# Minibinder replacements against a DUF2383 domain

A tryptophan, the only one in the target's sequence, sat on a helix at the binding site, among other nonpolar side chains bordered by charged ones. The target was a DUF2383 domain-containing protein from a Verrucomicrobiaceae bacterium, and the binder was a 72-residue helical miniprotein. Nothing was tested at the bench, so all structures and effects on binding are computed predictions.

Target sequence: MNATREIPADHSIAICNKLLRGELAAVETYGQAIMKYDTLPESDELRRIRMEHSNSAKLLAANVRALGGYPTPDSGAWGLFVSAVQGAANLLGEESALESLKQGEEIGRKDYEEALQDERVVEDFRVLIRTELLPPVMNHIAVLQSREQAA

Starting binder: MSLKKLSKEEKKELIRKAYEFAKRFIDEAEEEEEEDETEEERRRRRRRFDDSEDVEDIIFLALYVLLVLASA

Folding the sequences together gives this model.
């Protein structure tokens, strides 16, 4: 068997779980921001974005299973980092909270783009990223930047 | 301690770099967990990570980002 002619699923599983941890962290950090700012009409936009991250996490978990892996149940060390920063940023004001959310989204965008360039990631997974996972992140960044400028 | 007042763009760039550094550091640590290891070695590394300087480093990086944000 010539292993160099096949793309092993274990790398795609690892990358998919890293992306899943990122989406779970985003669900957590948007939840923190929404809780702090829940009385504002604009919170509906943050709730929509959080729902889109939850949907992306579901897609990633399903993809991990399809690859024969076990989806991570939590956001890991990255979740610890961003949740701590977001909690404090929320206390410093809306601009700080939005900047922290935007930085998380920028990291997610970069991670998706890196996976798209990774020849060790299976094509079906790259298609999922291109069509379903990356576009919402681009929208979130634009929305957060616009909202931060208005704050 | 004397903090120079940074422009809005300089603060954003420092925050961006800190997030990128933290992500890279954490991703590298998690990749080491996925390499060929015995179950015993994996269990030992996880316990060490939970109780070790790596957790302190993550917390310290979070505090660094907060300091930059607070100086805004």
């Amino acid at each position: 068997m010539n292993a160099t002619r096949e793309i092993p699923a274990d790398h795609s599983i690892a990358i998919c779980n890293k992306l899943l941890r990122g989406e779970l962290a985003a669900v957590e950090t948007y939840g923190q921001a929404i809780m702090k700012y829940d009385t504002l009409p604009e919170s509906d936009e943050l709730r929509r974005i959080r729902m889109e991250h939850s949907n992306s996490a579901k897609l990633l978990a399903a993809n991990v299973r399809a690859l024969g892996g076990y989806p991570t149940p939590d956001s890991g060390a990255w979740g610890l980092f961003v949740s701590a920063v977001q909690g404090a940023a929320n206390l410093l004001g809306e601009e700080s909270a939005l900047e922290s959310l935007k930085q998380g989204e920028e990291i997610g965008r970069k991670d998706y783009e890196e996976a798209l360039q990774d020849e060790r990631v299976v094509e079906d997974f790259r298609v999922l990223i291109r069509t379903e996972l990356l576009p919402p992140v681009m929208n979130h960044i634009a929305v957060l930047q616009s909202r931060e400028q208005a704050a | 301690m004397s903090l120079k007042k940074l422009s809005k763009e300089e603060k954003k760039e420092l925050i961006r770099k800190a997030y990128e550094f933290a992500k890279r550091f954490i991703d590298e640590a998690e990749e080491e967990e996925e390499e060929d290891e015995t179950e015993e070695e994996r269990r030992r590394r996880r316990r060490r990570f939970d109780d070790s300087e790596d957790v302190e480093d993550i917390i310290f990086l979070a505090l660094y980002v907060l300091l930059v944000l607070a100086s805004a």

The binder's first helix lay across target Trp78, Phe81, Val85, Gln103 and Ile107, while its third helix reached target Phe81, Val85 and Ala88. Each candidate was made from, and compared with, the reference: the best design so far, initially the starting binder. Residues below belong to the binder unless marked as the target's.

## Candidate 1: p.Ile15Phe + p.Ala22Pro + p.Val65Ile

Ile15 packed against target Glu99 and Gln103, Ala22 rested on target Phe81, and Val65 had no steady contact. The combination was predicted to diminish binding, and the reference stayed. No reliable pose emerged. Proline lacks the backbone NH that a helix needs, making it a plausible but unisolated cause.

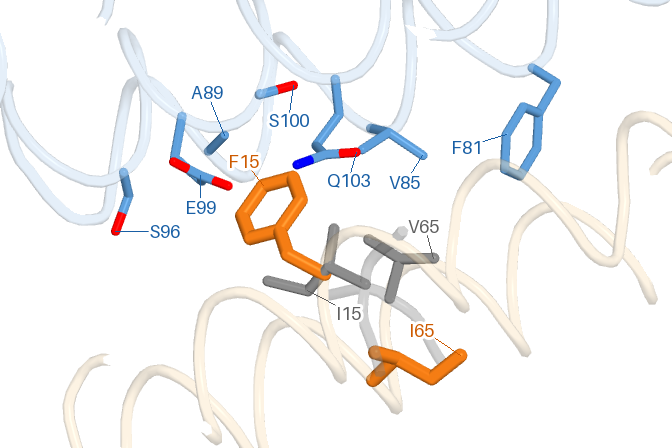
p.Ile15Phe and p.Val65Ile near target Phe81, Val85, Glu99 and Gln103, with old side chains gray, new ones orange and target residues blue. The close-ups each come from a single predicted structure, whose polar contacts are dashed; a bond that most other predictions lack is treated as absent in the text.

## Candidate 2: p.Ile15Asp + p.Leu69Phe

Ile15 lay against target Glu99 and Gln103, while Leu69 grazed target Ala89 and Leu92. This pair was predicted to destabilize the complex severely and was dropped. Its placement was uncertain, though an aspartate beside target Glu99 might have traded nonpolar packing for charge repulsion.

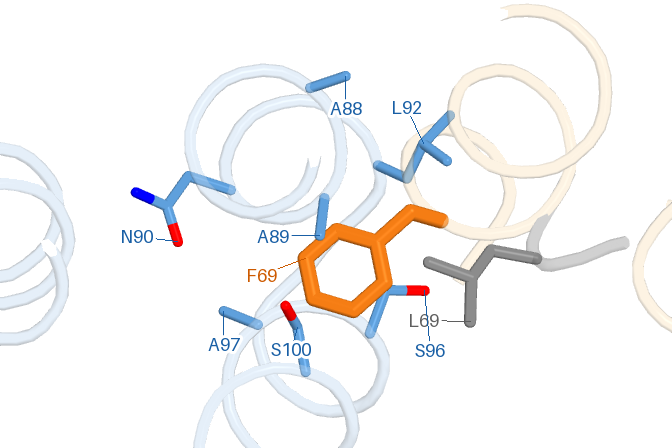
p.Leu69Phe near target Ala88, Ala89 and Leu92, with the variant laid onto the earlier design's pose.

## Candidate 3: p.Lys12Tyr + p.Tyr19Leu + p.Ala22Tyr

Lys12 touched target Glu99, and Ala22 touched target Phe81. Tyr19 packed among target Trp78, Phe81, Val82, Val85, Gln103 and Ile107 and hydrogen-bonded to target Ser100. Predicted to diminish binding, the set was discarded. Without a dependable pose, an underfilled pocket at 19 and crowding at 22 were only possibilities.

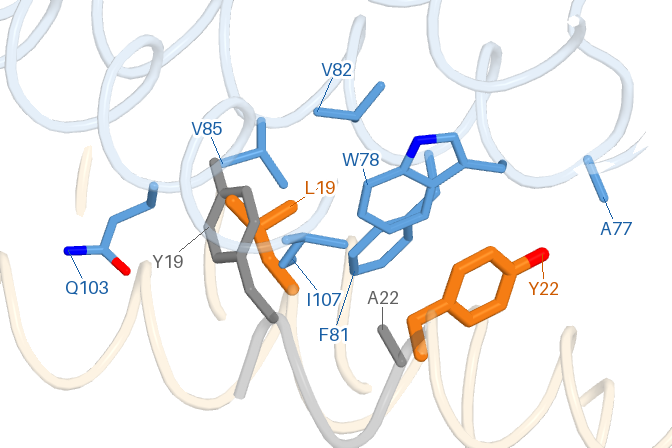
p.Tyr19Leu and p.Ala22Tyr near target Trp78, Phe81, Val85 and Ile107.

## Candidate 4: p.Glu34Leu

Glu34 only brushed target Ala14. The replacement was predicted to leave binding essentially unchanged and was not kept. Leucine brushed the same residue, suggesting that this position was too peripheral for a nonpolar side chain to gain much.

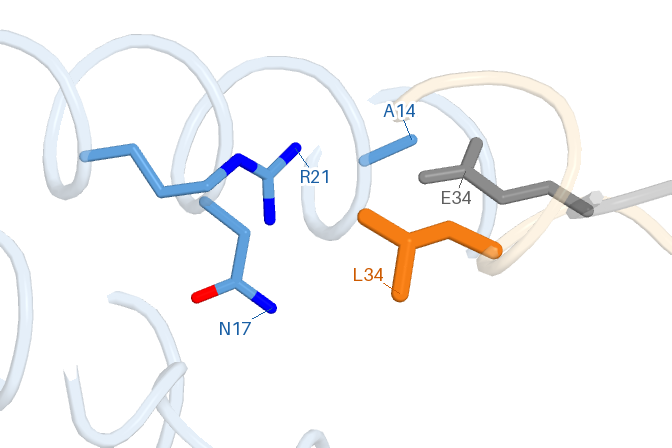
p.Glu34Leu near target Ala14, Asn17 and Arg21.

## Candidate 5: p.Lys8Arg + p.Tyr19Glu + p.Lys23Thr

Lys8 formed a salt bridge with target Glu95, and Tyr19 filled the pocket beside target Trp78. Lys23 lay along target Trp78 and Ile107 and paired with target Asp111. The reference held, as these replacements were predicted to destabilize the complex. No trustworthy pose resulted. Glutamate would put a charge in a largely nonpolar pocket, and threonine could not form the lysine's salt bridge.

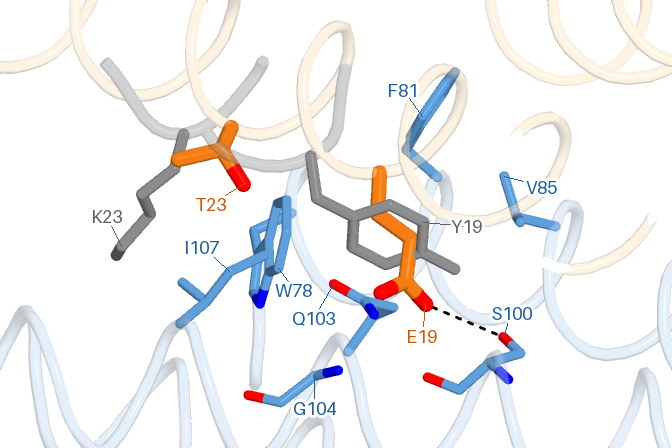
p.Tyr19Glu and p.Lys23Thr near target Trp78, Phe81, Ser100 and Ile107.

## Candidate 6: p.Ile15Gln + p.Ala22Ile + p.Lys23Val

The old residues touched target Glu99 and Gln103 (Ile15), target Phe81 (Ala22), and target Trp78, Ile107 and Asp111 (Lys23). Together the replacements were predicted to diminish binding, so none was kept. The binder could not be placed reliably. Polarity at 15, bulk at 22 or the missing charge at 23 could each have contributed.

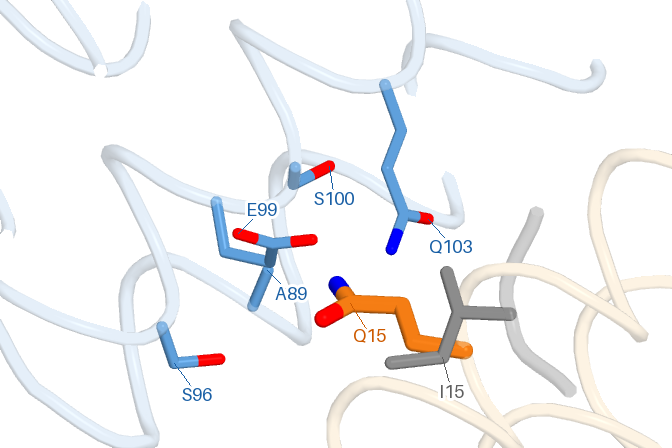
p.Ile15Gln near target Glu99, Ser100 and Gln103.

## Candidate 7: p.Tyr19Thr + p.Glu31Leu

Tyr19 sat deep in the interface, between target Trp78, Val85 and Gln103, whereas Glu31 scarcely reached target Lys18. The pair was predicted to destabilize the complex and was set aside. The pose was unresolved, but threonine was probably too small to stand in for the ring.

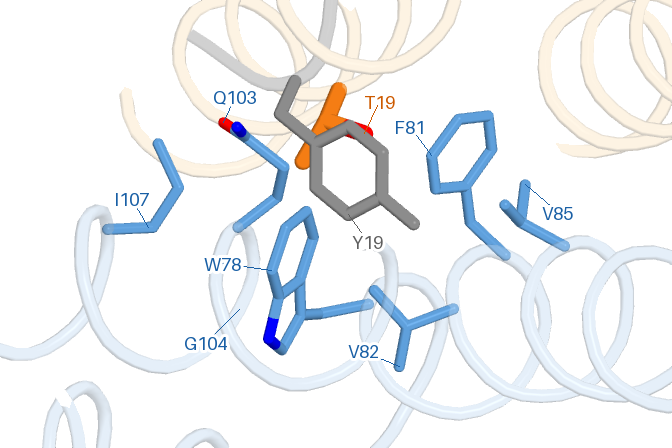
p.Tyr19Thr near target Trp78, Phe81, Val85 and Gln103.

## Candidate 8: p.Glu20Met + p.Leu61Met

Glu20 made slight contact with target Lys110, as did Leu61 with target Phe81. Binding was predicted to stay about level, and the reference remained. Met20 skimmed target Ile107, Met61 skimmed target Phe81, and Glu34 gained packing and a hydrogen bond with target His11. Neither methionine appeared to bury enough surface to matter.

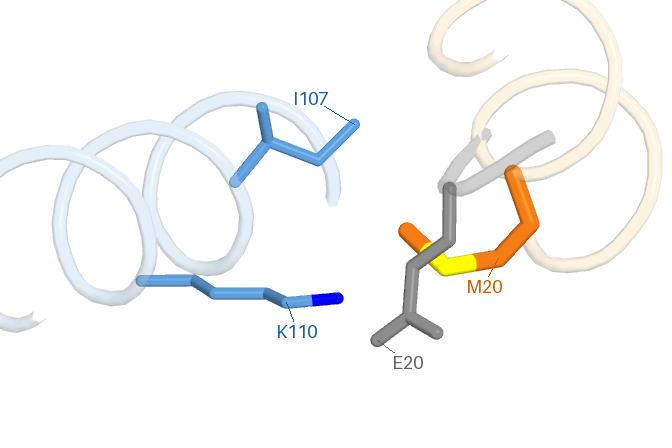
p.Glu20Met near target Ile107 and Lys110.

## Candidate 9: p.Ile15Phe + p.Phe49Leu

Ile15 packed against target Glu99 and Gln103, and Phe49, on the second helix, grazed target Ala77. This pair was predicted to boost binding and became the reference. Phe15 kept the old contacts and also reached target Val85, while Leu49 had no steady partner. The ring's longer nonpolar reach was a likely, though unisolated, reason. Its presence here also pointed to the other replacements as the trouble in candidate 1.

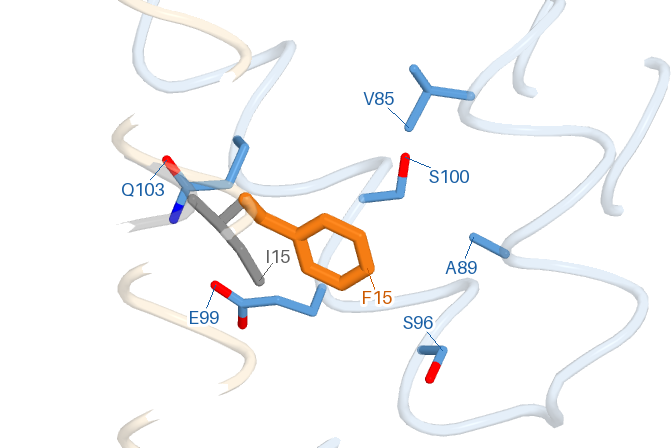
p.Ile15Phe near target Val85, Glu99 and Gln103.

## Candidate 10: p.Glu20Pro

In the new reference, Glu20 formed a salt bridge with target Lys110. Proline was predicted to destabilize the complex and was rejected. Pro20 packed on target Ile107, and Lys12 gained a salt bridge with target Glu95. Since methionine had been tolerated here in candidate 8, helix strain seemed a likelier cause than lost charge alone.

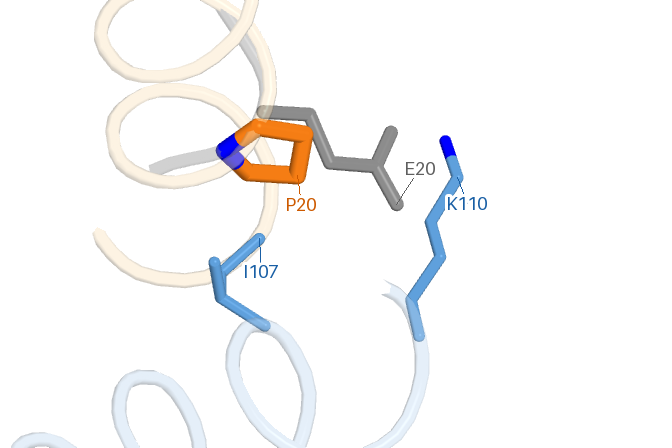
p.Glu20Pro near target Ile107 and Lys110.

## Candidate 11: p.Phe15Asn + p.Ile58Pro

Phe15 covered target Val85, Glu99 and Gln103, and Ile58 lay against target Ala77 and Phe81. The candidate, predicted to diminish binding, went no further. Asn15 made no lasting contact and Pro58 only brushed target Phe81. Packing thinned at both positions, and proline may also have disturbed the third helix.

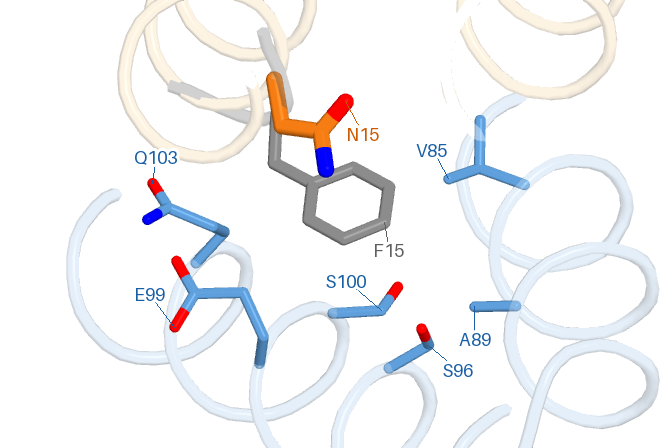
p.Phe15Asn near target Val85, Glu99 and Gln103.

## Candidate 12: p.Ala62Leu + p.Leu69Gly

Ala62 rested on target Phe81 and Leu69 on target Leu92. The complex was predicted to be about as stable as before, so the reference stood. Leu62 still packed on target Phe81, but Ile58 lost that contact, and Gly69 only skimmed target Leu91 and Leu92. The larger residue at 62 may simply have taken over its neighbour's packing.

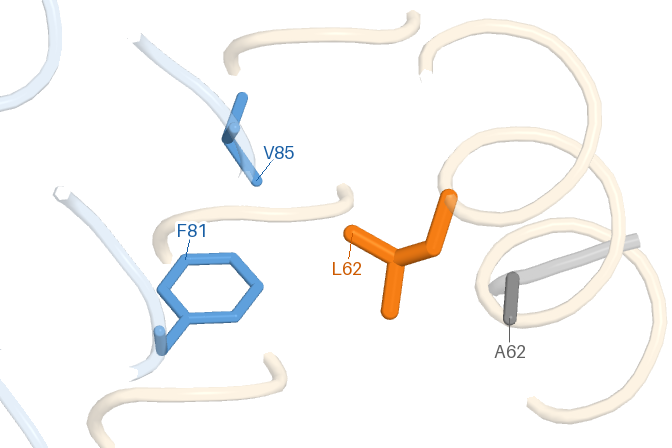
p.Ala62Leu near target Phe81 and Val85, with the old binder laid onto the new pose.

## Candidate 13: p.Met1Leu + p.Ala18Ile + p.Ala22Pro

Met1 had no steady partner, Ala18 grazed target Phe81, and Ala22 packed against it. The three replacements were predicted to diminish binding and were not carried forward. Ile18 reached target Val85 and Pro22 stayed on target Phe81. Tyr19 lost its packing on that ring while gaining some on target Ser100, perhaps because the helix had shifted.

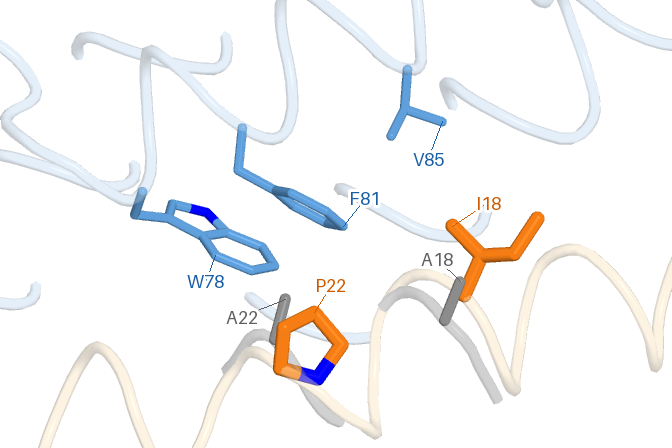
p.Ala22Pro and p.Ala18Ile near target Trp78, Phe81 and Val85.

## Candidate 14: p.Lys11Tyr + p.Tyr19Arg + p.Asp27Glu

Lys11 made no steady contact, Tyr19 occupied its pocket with hydrogen bonds to target Ser100, and Asp27 sat near the like-charged target Asp111. This set was predicted to destabilize the complex sharply and was discarded. No credible pose remained. Burying arginine's charge among nonpolar residues was a plausible cost.

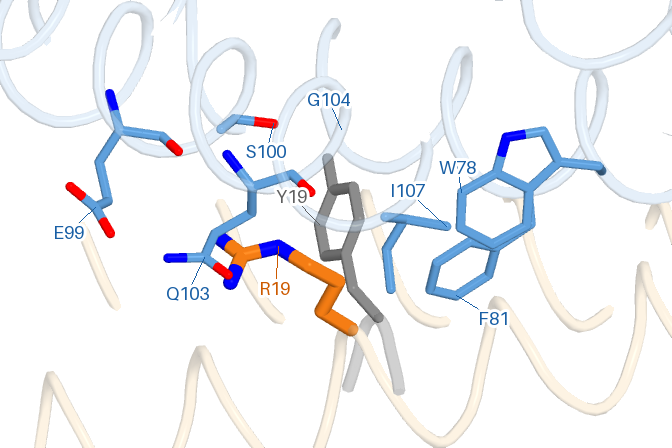
p.Tyr19Arg near target Trp78, Phe81, Ser100 and Ile107, with the variant laid onto the earlier design's pose.

## Candidate 15: p.Tyr19Phe + p.Leu61Asn + p.Leu63Val

Tyr19 packed in the pocket and hydrogen-bonded to the side chain and backbone of target Ser100. Leu61 touched target Phe81, and Leu63 had no steady partner. The combination was predicted to boost binding greatly and became the reference.

Phe19 kept the ring's packing without the hydrogen bonds, Asn61 left the interface, and Val63 met target Ala84. Asp50 gained a hydrogen bond to the backbone of target Ala77, and Arg46 came near the like-charged target Arg21. The pocket may have suited a ring with no hydroxyl to bury, although no single replacement could be credited.

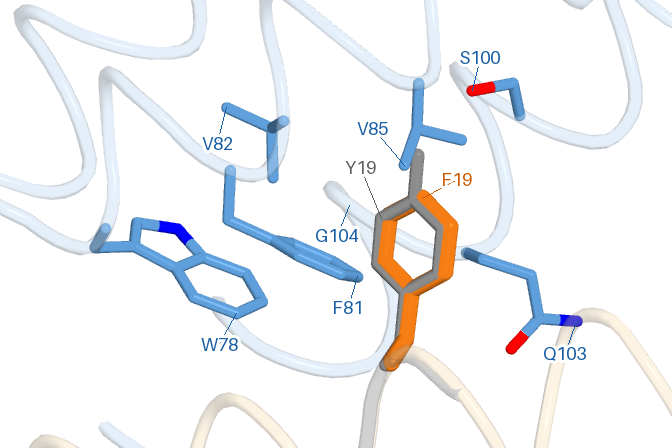
p.Tyr19Phe near target Trp78, Phe81, Val85 and Ser100.

## Candidate 16: p.Arg16Phe + p.Arg46Lys + p.Val63Ala

Arg16 packed on target Gln103, Arg46 lay near target Arg21, and Val63 touched target Ala84. Predicted to diminish binding steeply, the candidate was dropped. Phe16 packed on target Glu106 and Ile107 and made a backbone hydrogen bond with target Gln103, while Lys46 and Ala63 had no steady contacts. Asp27 lost a salt bridge to target Lys18, and Leu49 lost target Ala77. These losses may have mattered, but the mixed changes did not clearly explain so large a fall.

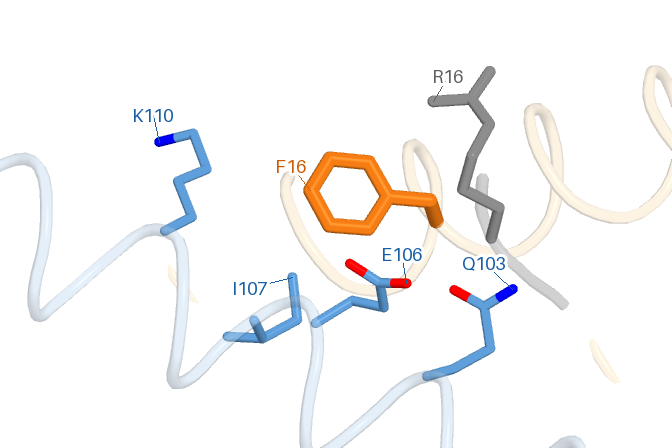
p.Arg16Phe near target Gln103, Glu106 and Ile107.

## Candidate 17: p.Ala22Pro

Ala22 lay against target Phe81. On its own, this replacement was predicted to destabilize the complex strongly, and the reference was retained. Pro22 still touched the ring, but Lys12 lost its salt bridge to target Glu148, Phe19 lost target Gly104, and Leu66 lost target Leu92. Such scattered losses suggested that a distorted helix had unseated the binder, consistent with candidates 1 and 13.

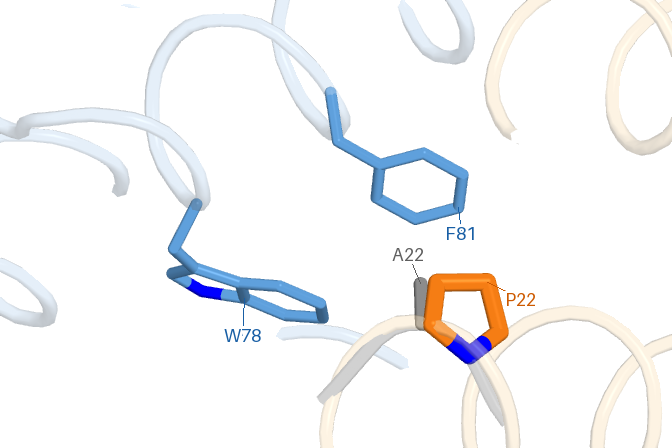
p.Ala22Pro near target Trp78 and Phe81.

## Candidate 18: p.Asp50Ala

Asp50 packed on target Gly76 and Ala77 and hydrogen-bonded to the latter's backbone, close to the like-charged target Asp74. Alanine was predicted to stabilize the complex substantially, giving a new reference. Ala50 kept only the packing on target Ala77. Removing a repelled, partly buried carboxylate probably outweighed losing the hydrogen bond.

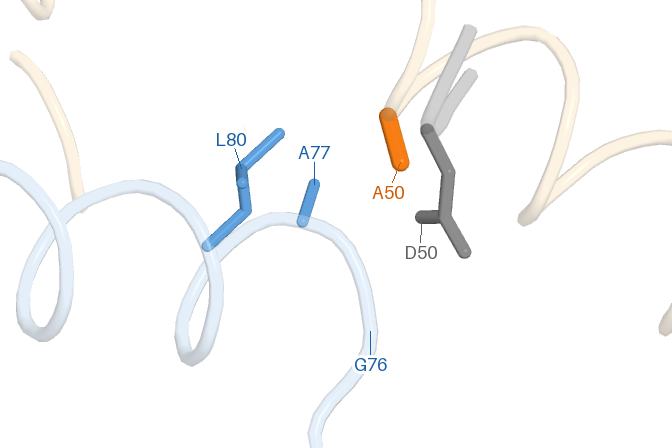
p.Asp50Ala near target Gly76, Ala77 and Leu80.

## The resulting design

Candidate 18 was the best overall, carrying p.Ile15Phe + p.Tyr19Phe + p.Phe49Leu + p.Asp50Ala + p.Leu61Asn + p.Leu63Val. Its interface was modelled with confidence, and it was predicted to bind far better than the starting design.

Final binder: MSLKKLSKEEKKELFRKAFEFAKRFIDEAEEEEEEDETEEERRRRRRRLADSEDVEDIIFNAVYVLLVLASA

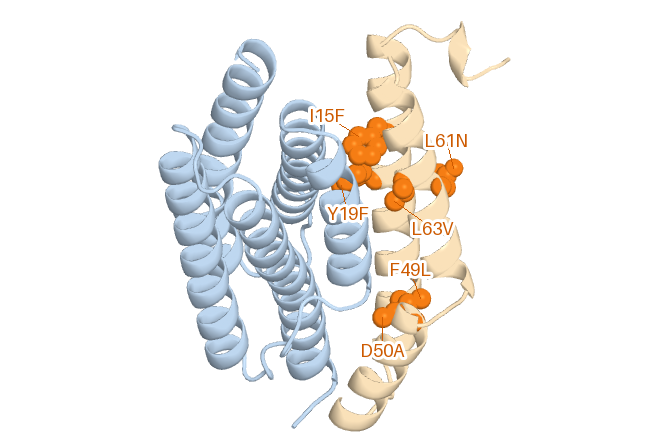
The whole final complex, with the target pale blue, the binder pale orange and side chains that differ from the start as orange spheres.

## What the predictions favored

The predictions favored aromatic rings on the first helix: Phe19 in the pocket lined by target Trp78, Phe81, Val82, Val85 and Ile107, and Phe15 between target Val85 and Gln103. They also favored small, helix-compatible alanines at 22, against target Phe81, and at 50, against target Ala77.

Aliphatic residues completed the modelled core. Ile26 met target Trp78, while Ile58, Ile59, Ala62, Val63, Leu66 and Leu67 followed the target from Leu80 to Leu92. Around the rim, Lys8, Lys12, Lys23, Asp27 and Glu30 formed salt bridges with target Glu95, Glu148, Asp111, Lys18 and Arg21, respectively, though their individual worth was untested.

The clearest things to avoid were proline in the first helix and an acid at 50, near target Asp74. On evidence from combined replacements only, the predictions also disfavored polar or acidic residues at 15, nonaromatic residues at 19, bulk at 22, and short uncharged side chains at 23.